The binder covers a mixed surface on its target, a DUF6894 family protein from Phyllobacteriaceae: an acidic helix face, a hydrophobic stretch of strand and the neighbouring loops. The binder is an antibody Fv. Every structure and binding effect described here is a computational prediction, not a measurement.

Target sequence: MPRYFFHVAGECARTAANSDIELPDPNAAWSEAITTCGEMIKDLDGTLPIGTDWKMEVADDDGPIFVISVRSARLR

Starting design: VH: EVKLVESGEGLVKPGGSLKLSCAASGFTFSDYRMSWVRQTPEKRLDWVAYIYRGVGLAYYADTVKGRFTISRDNARNTLYLQMSSLKSEDTAMYYCTRVEKLEKTFIMDVWGTGTTVTVSS VL: DIVMTQSQKFMSTSVGDRVSVTCKASQNILSKLAWYQQKSGQSPKVVIYSASNRYSGVPDRFTGSGSGTDFTLTISNVQSEDLAEYFCHQSYDFPWTFGGGTKLEIK

Co-folded model of the target and the binder:
Amino acid sequence: MPRYFFHVAGECARTAANSDIELPDPNAAWSEAITTCGEMIKDLDGTLPIGTDWKMEVADDDGPIFVISVRSARLR
Amino acid sequence: EVKLVESGEGLVKPGGSLKLSCAASGFTFSDYRMSWVRQTPEKRLDWVAYIYRGVGLAYYADTVKGRFTISRDNARNTLYLQMSSLKSEDTAMYYCTRVEKLEKTFIMDVWGTGTTVTVSS
Amino acid sequence: DIVMTQSQKFMSTSVGDRVSVTCKASQNILSKLAWYQQKSGQSPKVVIYSASNRYSGVPDRFTGSGSGTDFTLTISNVQSEDLAEYFCHQSYDFPWTFGGGTKLEIK
């Protein structure tokens, strides 16, 4: 199975060390990324600051494939 | 019965390496986040590492970052801790823990029996 | 890093008494605090989560209180089986940290 690499960067004050994982295809990697991002946001229990900008990048051996960006802004 | 059993105990010299394993049974392993916690000879509890369910995204204590790698094999219901560049201060009983979130608090609701790592000359 | 301080390392009490174990966080952690009990020769077990909620199977004599920075585990009508070390733990932010522990002795 192909290998995928997950990395979190941005204004989250945490340092993450990512493990690579074998998944069947890019759709599976995307689904895992969505699920994990949702868990990270839910874990904040509504305390995500307005103006936050962080991202999860997914890559394979050829480089980056996907990004999920979490951004919040006050519009008024 | 929900159970976690660690293995891989050892006596190693400073700079050495050791891999710990944790066998899980009695629950759907892939549904749970997992963690390693160690207890020093002075009985202090130190959180070591935490891993998400399926993508291998992980967090580490600063004292082990770059030296330890947490990983999991959901098909084998097994959690791992690869330790390298070991130091005497890594001497401890290492516990595998299941992580649960209850009412906005993360807890370790299941603990293994522990496995001993000793680092000395 | 969030420092969790249990200023009392040892406490001595008698069966039937009421005892309080304190824990102070170096910053506001809301109510993201748990209490763990460890009896000699055993792995820790969670007794209180979210500062004040009893975990399943924990006797009513265990109560947790506090929020923000100051937290208390109270054991009413202390029993001999409550002989253990008690640790607070914050899960507000990584790295997760424990207090130094409070060992309860029963006379």

Heavy- and light-chain residues carry the prefixes H: and L:, and target residues have none. Numbering runs sequentially along each chain rather than following an antibody scheme.

At the outset, CDR-H2 lies across the strand (F6, V8), the helix (E32, T36, E39, M40) and a loop (R14, T15). CDR-H1, CDR-H3 and CDR-L1 meet D43 or D45, while CDR-L3 reaches R14. Each mutant is built on and compared with the incumbent, the best design so far.

## Mutant 1

How does H:G54R/H:Y59D/L:D93E compare with the starting design?

Result: It probably outperforms it, and becomes the incumbent.

In CDR-H2, glycine 54 only grazes the target, whereas arginine forms a salt bridge with E32. H:D59 trades tyrosine's packing against R14 for hydrogen bonds to T15. In CDR-L3, L:E93 loses the aspartate's salt bridge to R14. The new charge pair on the helix plausibly helps, but the replacements arrive together, so none can claim the credit.

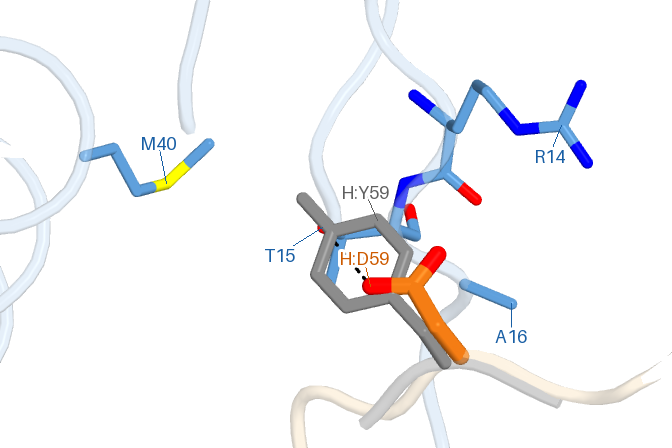
H:Y59D beside R14, T15, A16 and M40, with the old side chain gray, the new one orange and target residues blue. Only one of the repeated predictions is pictured each time, with dashes for its possible hydrogen bonds; the discussion ignores those that don't recur across predictions.

## Mutant 2

Is H:A58K a gain or a loss for binding?

Result: A predicted loss, so the incumbent stays.

H:A58, in CDR-H2, makes a backbone-to-backbone hydrogen bond with A16 and rests against N18. Lysine keeps neither contact and merely brushes A17 and S19. A long side chain may fit poorly where the two backbones approach so closely.

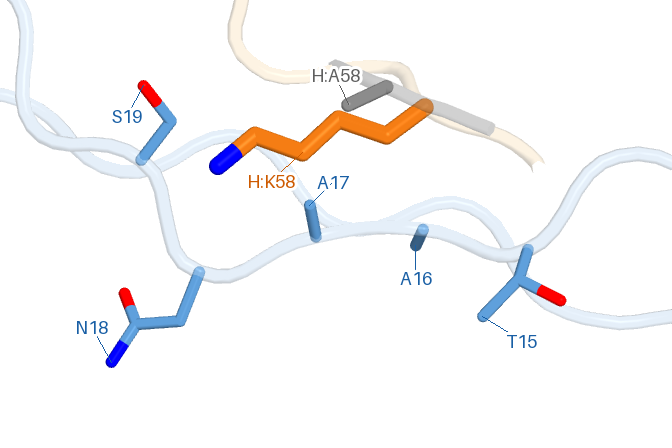
H:A58K with the target stretch from T15 to S19.

## Mutant 3

Should you expect H:L57H/H:D59Q to leave binding intact, or change it?

Result: The prediction is a large change for the worse.

H:L57 nestles against F6, H7, V8 and T15, but histidine leaves them for T36 and M40 on the helix. H:Q59 keeps the hydrogen bond to the backbone of T15 while losing the one to its side chain. Giving up hydrophobic contact with the strand is a likely cost, though either replacement could contribute.

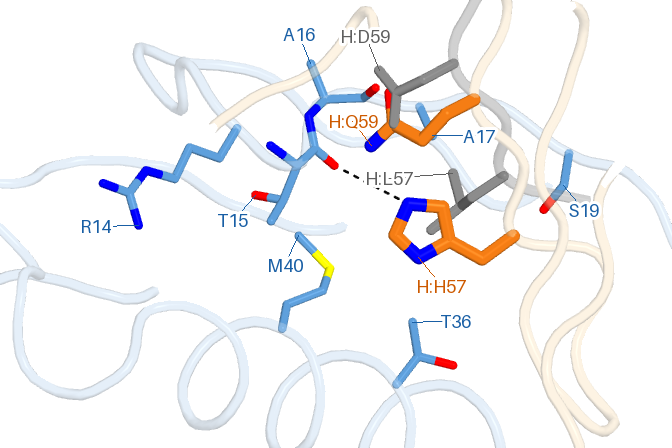
H:L57H/H:D59Q with target residues including T15, T36 and M40.

## Mutant 4

In which direction does H:F106V shift affinity?

Result: Downward; predicted affinity drops sharply.

The CDR-H3 phenylalanine lies against D43, which the shorter valine hardly reaches. Nearby, H:K101 loses its salt bridges to D43 and D45, although it gains a hydrogen bond to the K42 backbone and H:K104 pairs with D45. The ring may therefore both cover the target and hold its own loop in position.

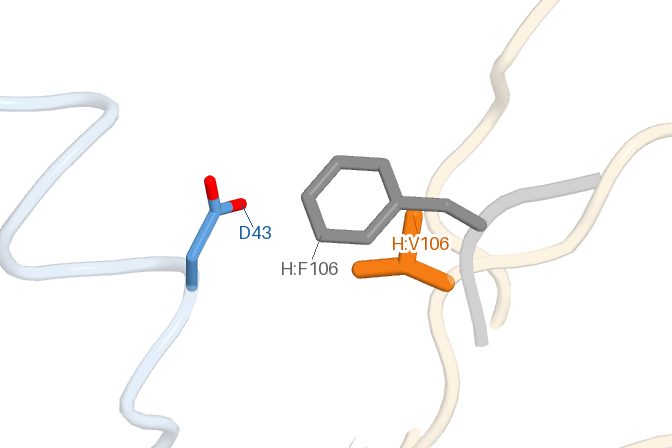
H:F106V next to D43.

## Mutant 5

How does H:L57N/H:D59S fare against the incumbent?

Result: It probably underperforms by a wide margin.

The model cannot place this mutant reliably, so its contacts are unknown. It removes the leucine that covers F6 and V8 and the aspartate that bonds to T15. Polar asparagine would be a poor partner for the hydrophobic strand, but that is an inference from the incumbent's structure.

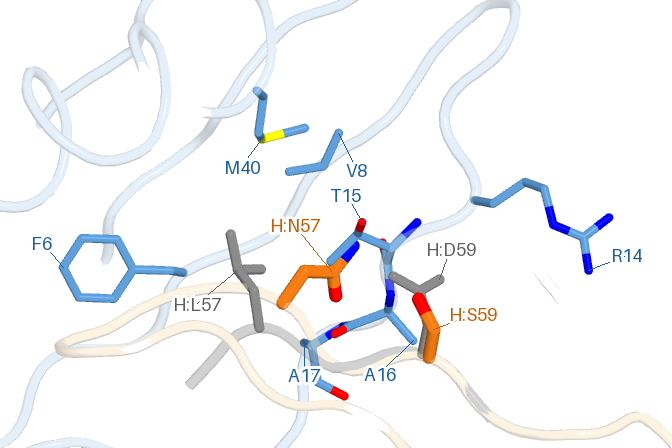
H:L57N/H:D59S laid onto the earlier design's pose, with target residues including F6, V8 and T15.

## Mutant 6

Would you call H:Y52R a gain or a loss?

Result: A gain in the computed comparison, making this the new incumbent.

The CDR-H2 tyrosine sits against T36 and M40. Arginine retains the M40 contact and adds salt bridges to E39 and D43, and H:R33 now engages E39 too. Arginine seems well suited here because its hydrocarbon stem can lie on methionine while its charged tip reaches the helix's acids.

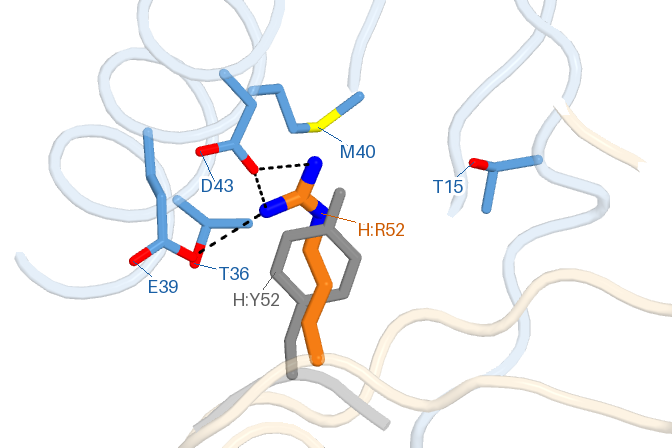
H:Y52R with T15, T36, E39, M40 and D43.

## Mutant 7

Does H:R33Y/H:R52L/H:L57R preserve binding or alter it?

Result: It is predicted to make binding much worse.

No trustworthy pose emerges. In the incumbent, H:R33 of CDR-H1 and H:R52 both pair with E39 and D43, while H:L57 touches F6, V8 and A17. The mutant removes positive charge opposite the acids and adds it opposite the hydrophobic patch. Both changes look unfavorable, but their shares cannot be separated.

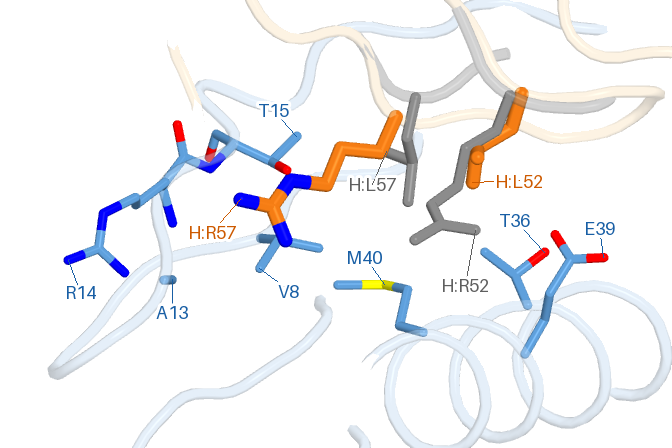
H:L57R and H:R52L laid onto the earlier design's pose, with target residues including V8, E39 and M40.

## Mutant 8

Which way does H:L57I/H:D59Y move affinity?

Result: Upward; affinity likely rises, and both replacements are carried forward.

Isoleucine keeps leucine's hold on F6 and V8, though not on A17. Tyrosine, back at position 59, gives up aspartate's hydrogen bonds to T15 but packs along E11, C12 and T15 and hydrogen-bonds to E11. In the starting design it lay on R14 and T15, so the same side chain can play different parts as its neighbours change. Neither replacement is tested alone.

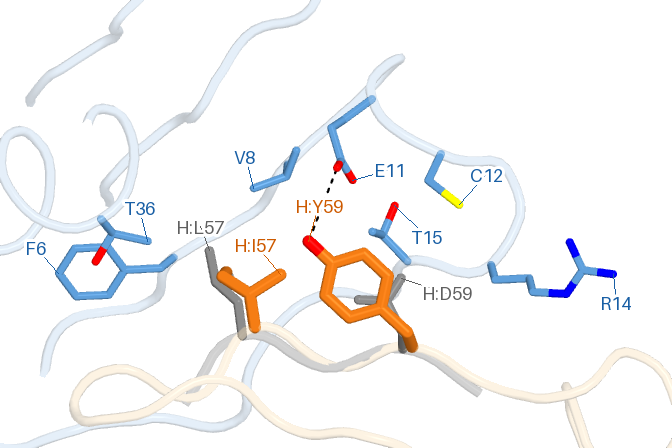
H:L57I/H:D59Y with target residues including F6, V8, E11, C12 and T15.

## Mutant 9

How does H:K104R measure up to the incumbent?

Result: It probably matches it, and is not adopted.

Both residues lean on D45 from CDR-H3, and arginine adds a hydrogen bond to its backbone. Either long, basic side chain appears adequate, and an extra bond on paper need not improve a design.

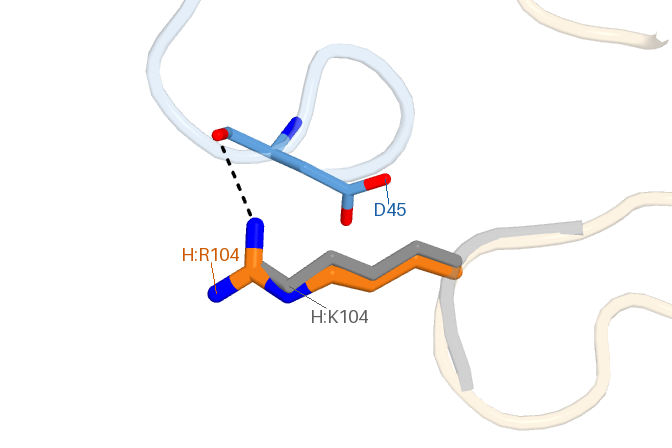
H:K104R next to D45.

## Mutant 10

Does H:R33K amount to a gain or a loss?

Result: Seemingly a loss, going by the prediction.

H:R33 forms salt bridges with E39 and D43, whereas lysine only skims D43. H:Y59 also loses its bond to E11 and its contact with C12. The charge is unchanged, so arginine's reach and broad, hydrogen-bonding tip are probably what this site needs.

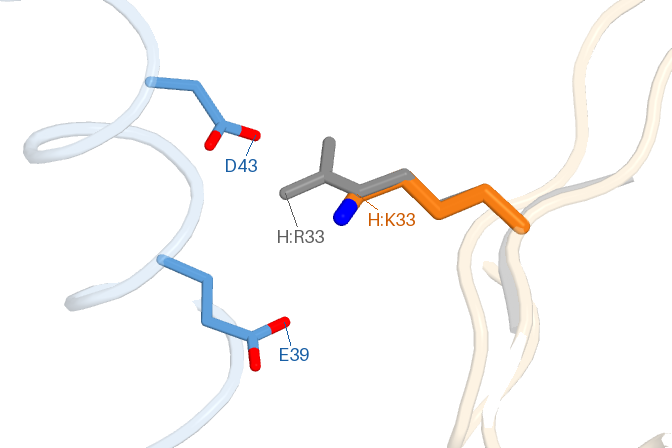
H:R33K with E39 and D43.

## Mutant 11

Should you expect binding to hold steady with H:A58K/H:L102P/H:K104R?

Result: No, it is expected to change for the worse.

H:K58 loses the backbone bond to A16, and H:Y59 lets go of E11. In CDR-H3, neither leucine nor proline at 102 makes lasting contact with the target, and H:R104 stays against D45. Since H:K104R alone is neutral and H:A58K hurts an earlier incumbent, the lysine is the main suspect, though proline could also disturb its loop.

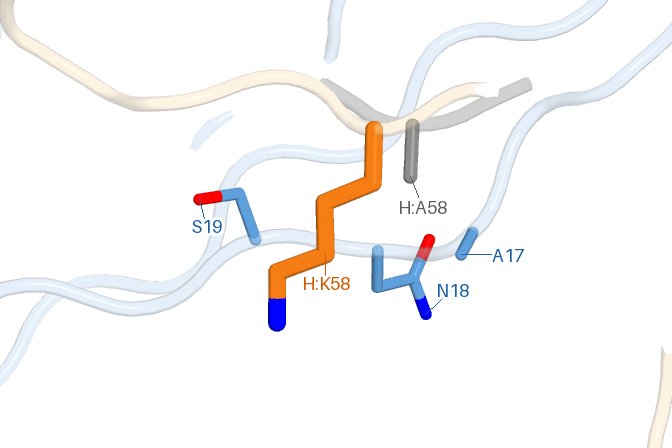
H:A58K with A17, N18 and S19.

## Mutant 12

In which direction does H:A58K alone shift this incumbent's affinity?

Result: Downward; affinity likely drops.

The backbone hydrogen bond moves from A16 to A17. Fresh contacts form with T35 and S19, but H:I57 leaves F6 and H:Y59 leaves E11. Lysine appears to shift CDR-H2 along the target loop at its neighbours' expense.

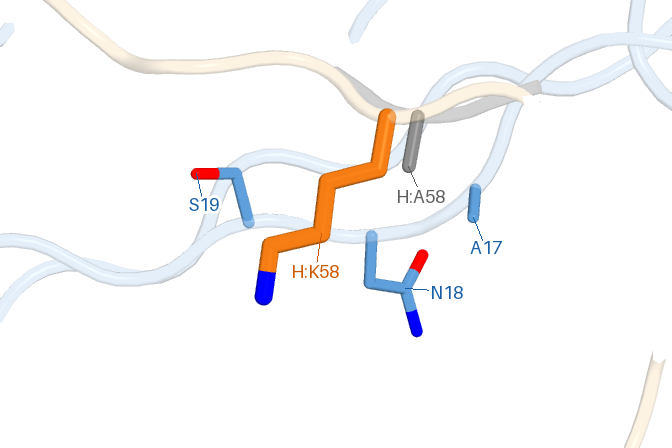
H:A58K beside A17, N18 and S19.

## Mutant 13

How does H:R53G/H:G56V/L:F94A compare with the incumbent?

Result: It probably falls far short.

Glycine at 53 forfeits the salt bridge to E39. H:V56 reaches F6 and T36, which the glycine did not, but H:V55 and H:I57 both lose F6. In CDR-L3, L:A94 keeps the backbone bond to R14 and touches T15. The missing charge and a crowded CDR-H2 are both plausible causes.

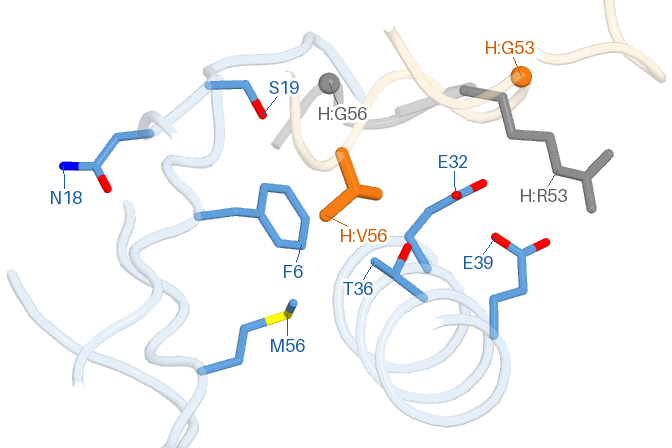
H:G56V and H:R53G with target residues including F6, T36 and E39.

## Mutant 14

Is H:A58S a gain or a loss?

Result: Seemingly neither; the prediction is a wash, and alanine stays.

Serine preserves the backbone bond to A16. The contacts of H:Y59 with C12 and H:K104 with D45 lapse at no clear cost. Set beside lysine, this suggests that small size matters more here than a strictly nonpolar side chain.

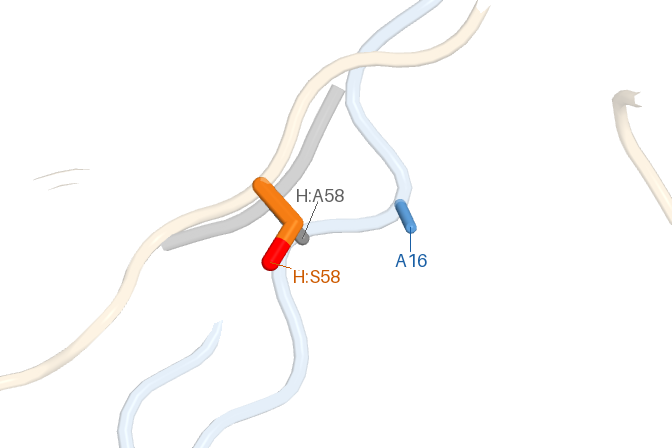
H:A58S next to A16.

## Mutant 15

Will H:R52T/H:R54G/L:E93D leave binding intact, or change it?

Result: It is modelled to change for the worse.

Threonine at 52 loses E39, M40 and D43, and glycine at 54 loses the salt bridge to E32. L:D93 comes near R14 without recovering its original salt bridge, while H:I57 drifts from F6 toward the helix. Removing the arginines from the acidic face is the likeliest explanation.

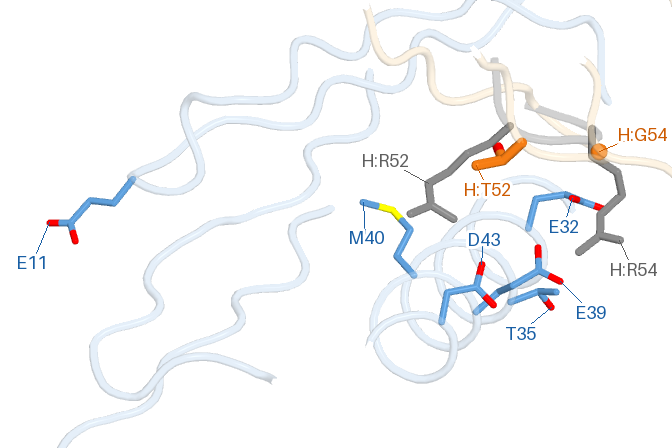
H:R52T and H:R54G with target residues including E32, E39, M40 and D43.

## Mutant 16

Which way does H:A58K/L:L30G push affinity?

Result: Down, according to the prediction, so the incumbent stands.

H:K58 again bonds to the backbone of A17 instead of A16, and H:Y59 loses E11 and C12. Position 30 in CDR-L1 has no persistent target contact as leucine or glycine. The resemblance to H:A58K alone points to the lysine.

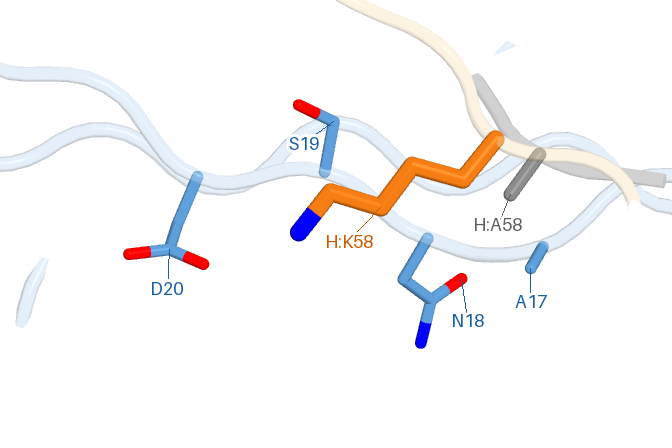
H:A58K with A17, N18, S19 and D20.

## What the target wants

The best design overall is mutant 8, which differs from the start by H:Y52R/H:G54R/H:L57I/L:D93E. It is predicted to bind much better than the start, with moderate confidence in the modelled interface.

Final design: VH: EVKLVESGEGLVKPGGSLKLSCAASGFTFSDYRMSWVRQTPEKRLDWVAYIRRRVGIAYYADTVKGRFTISRDNARNTLYLQMSSLKSEDTAMYYCTRVEKLEKTFIMDVWGTGTTVTVSS VL: DIVMTQSQKFMSTSVGDRVSVTCKASQNILSKLAWYQQKSGQSPKVVIYSASNRYSGVPDRFTGSGSGTDFTLTISNVQSEDLAEYFCHQSYEFPWTFGGGTKLEIK

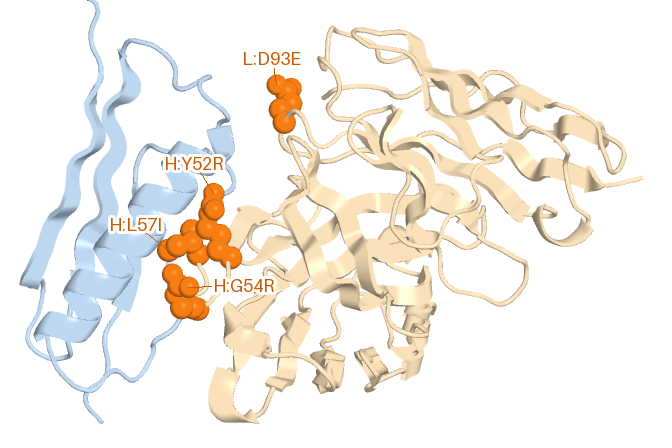
The whole final complex, with the target pale blue, the binder pale orange and side chains that differ from the start as orange spheres.

The predictions favor arginines along the acidic helix: H:R33 and H:R52 at E39 and D43, H:R53 at E39 and H:R54 at E32. The evidence is strongest at 33 and 52, each tested alone. Near D43 and D45, they favor the bulky H:F106 beside H:K101, with either lysine or arginine at H:104.

The strand residues F6 and V8 appear to want an aliphatic partner, isoleucine or leucine, at H:57. The adjoining loop suits a small residue at H:58, alanine or serine, that keeps the backbone bond to A16, followed by H:Y59 reaching E11. R14 is held by the framework residues H:D62 and L:D1, whose roles go untested.

The predictions argue against lysine at H:33 or H:58, valine at H:106, and combinations that strip arginines from the helix face or put a polar or charged side chain at H:57.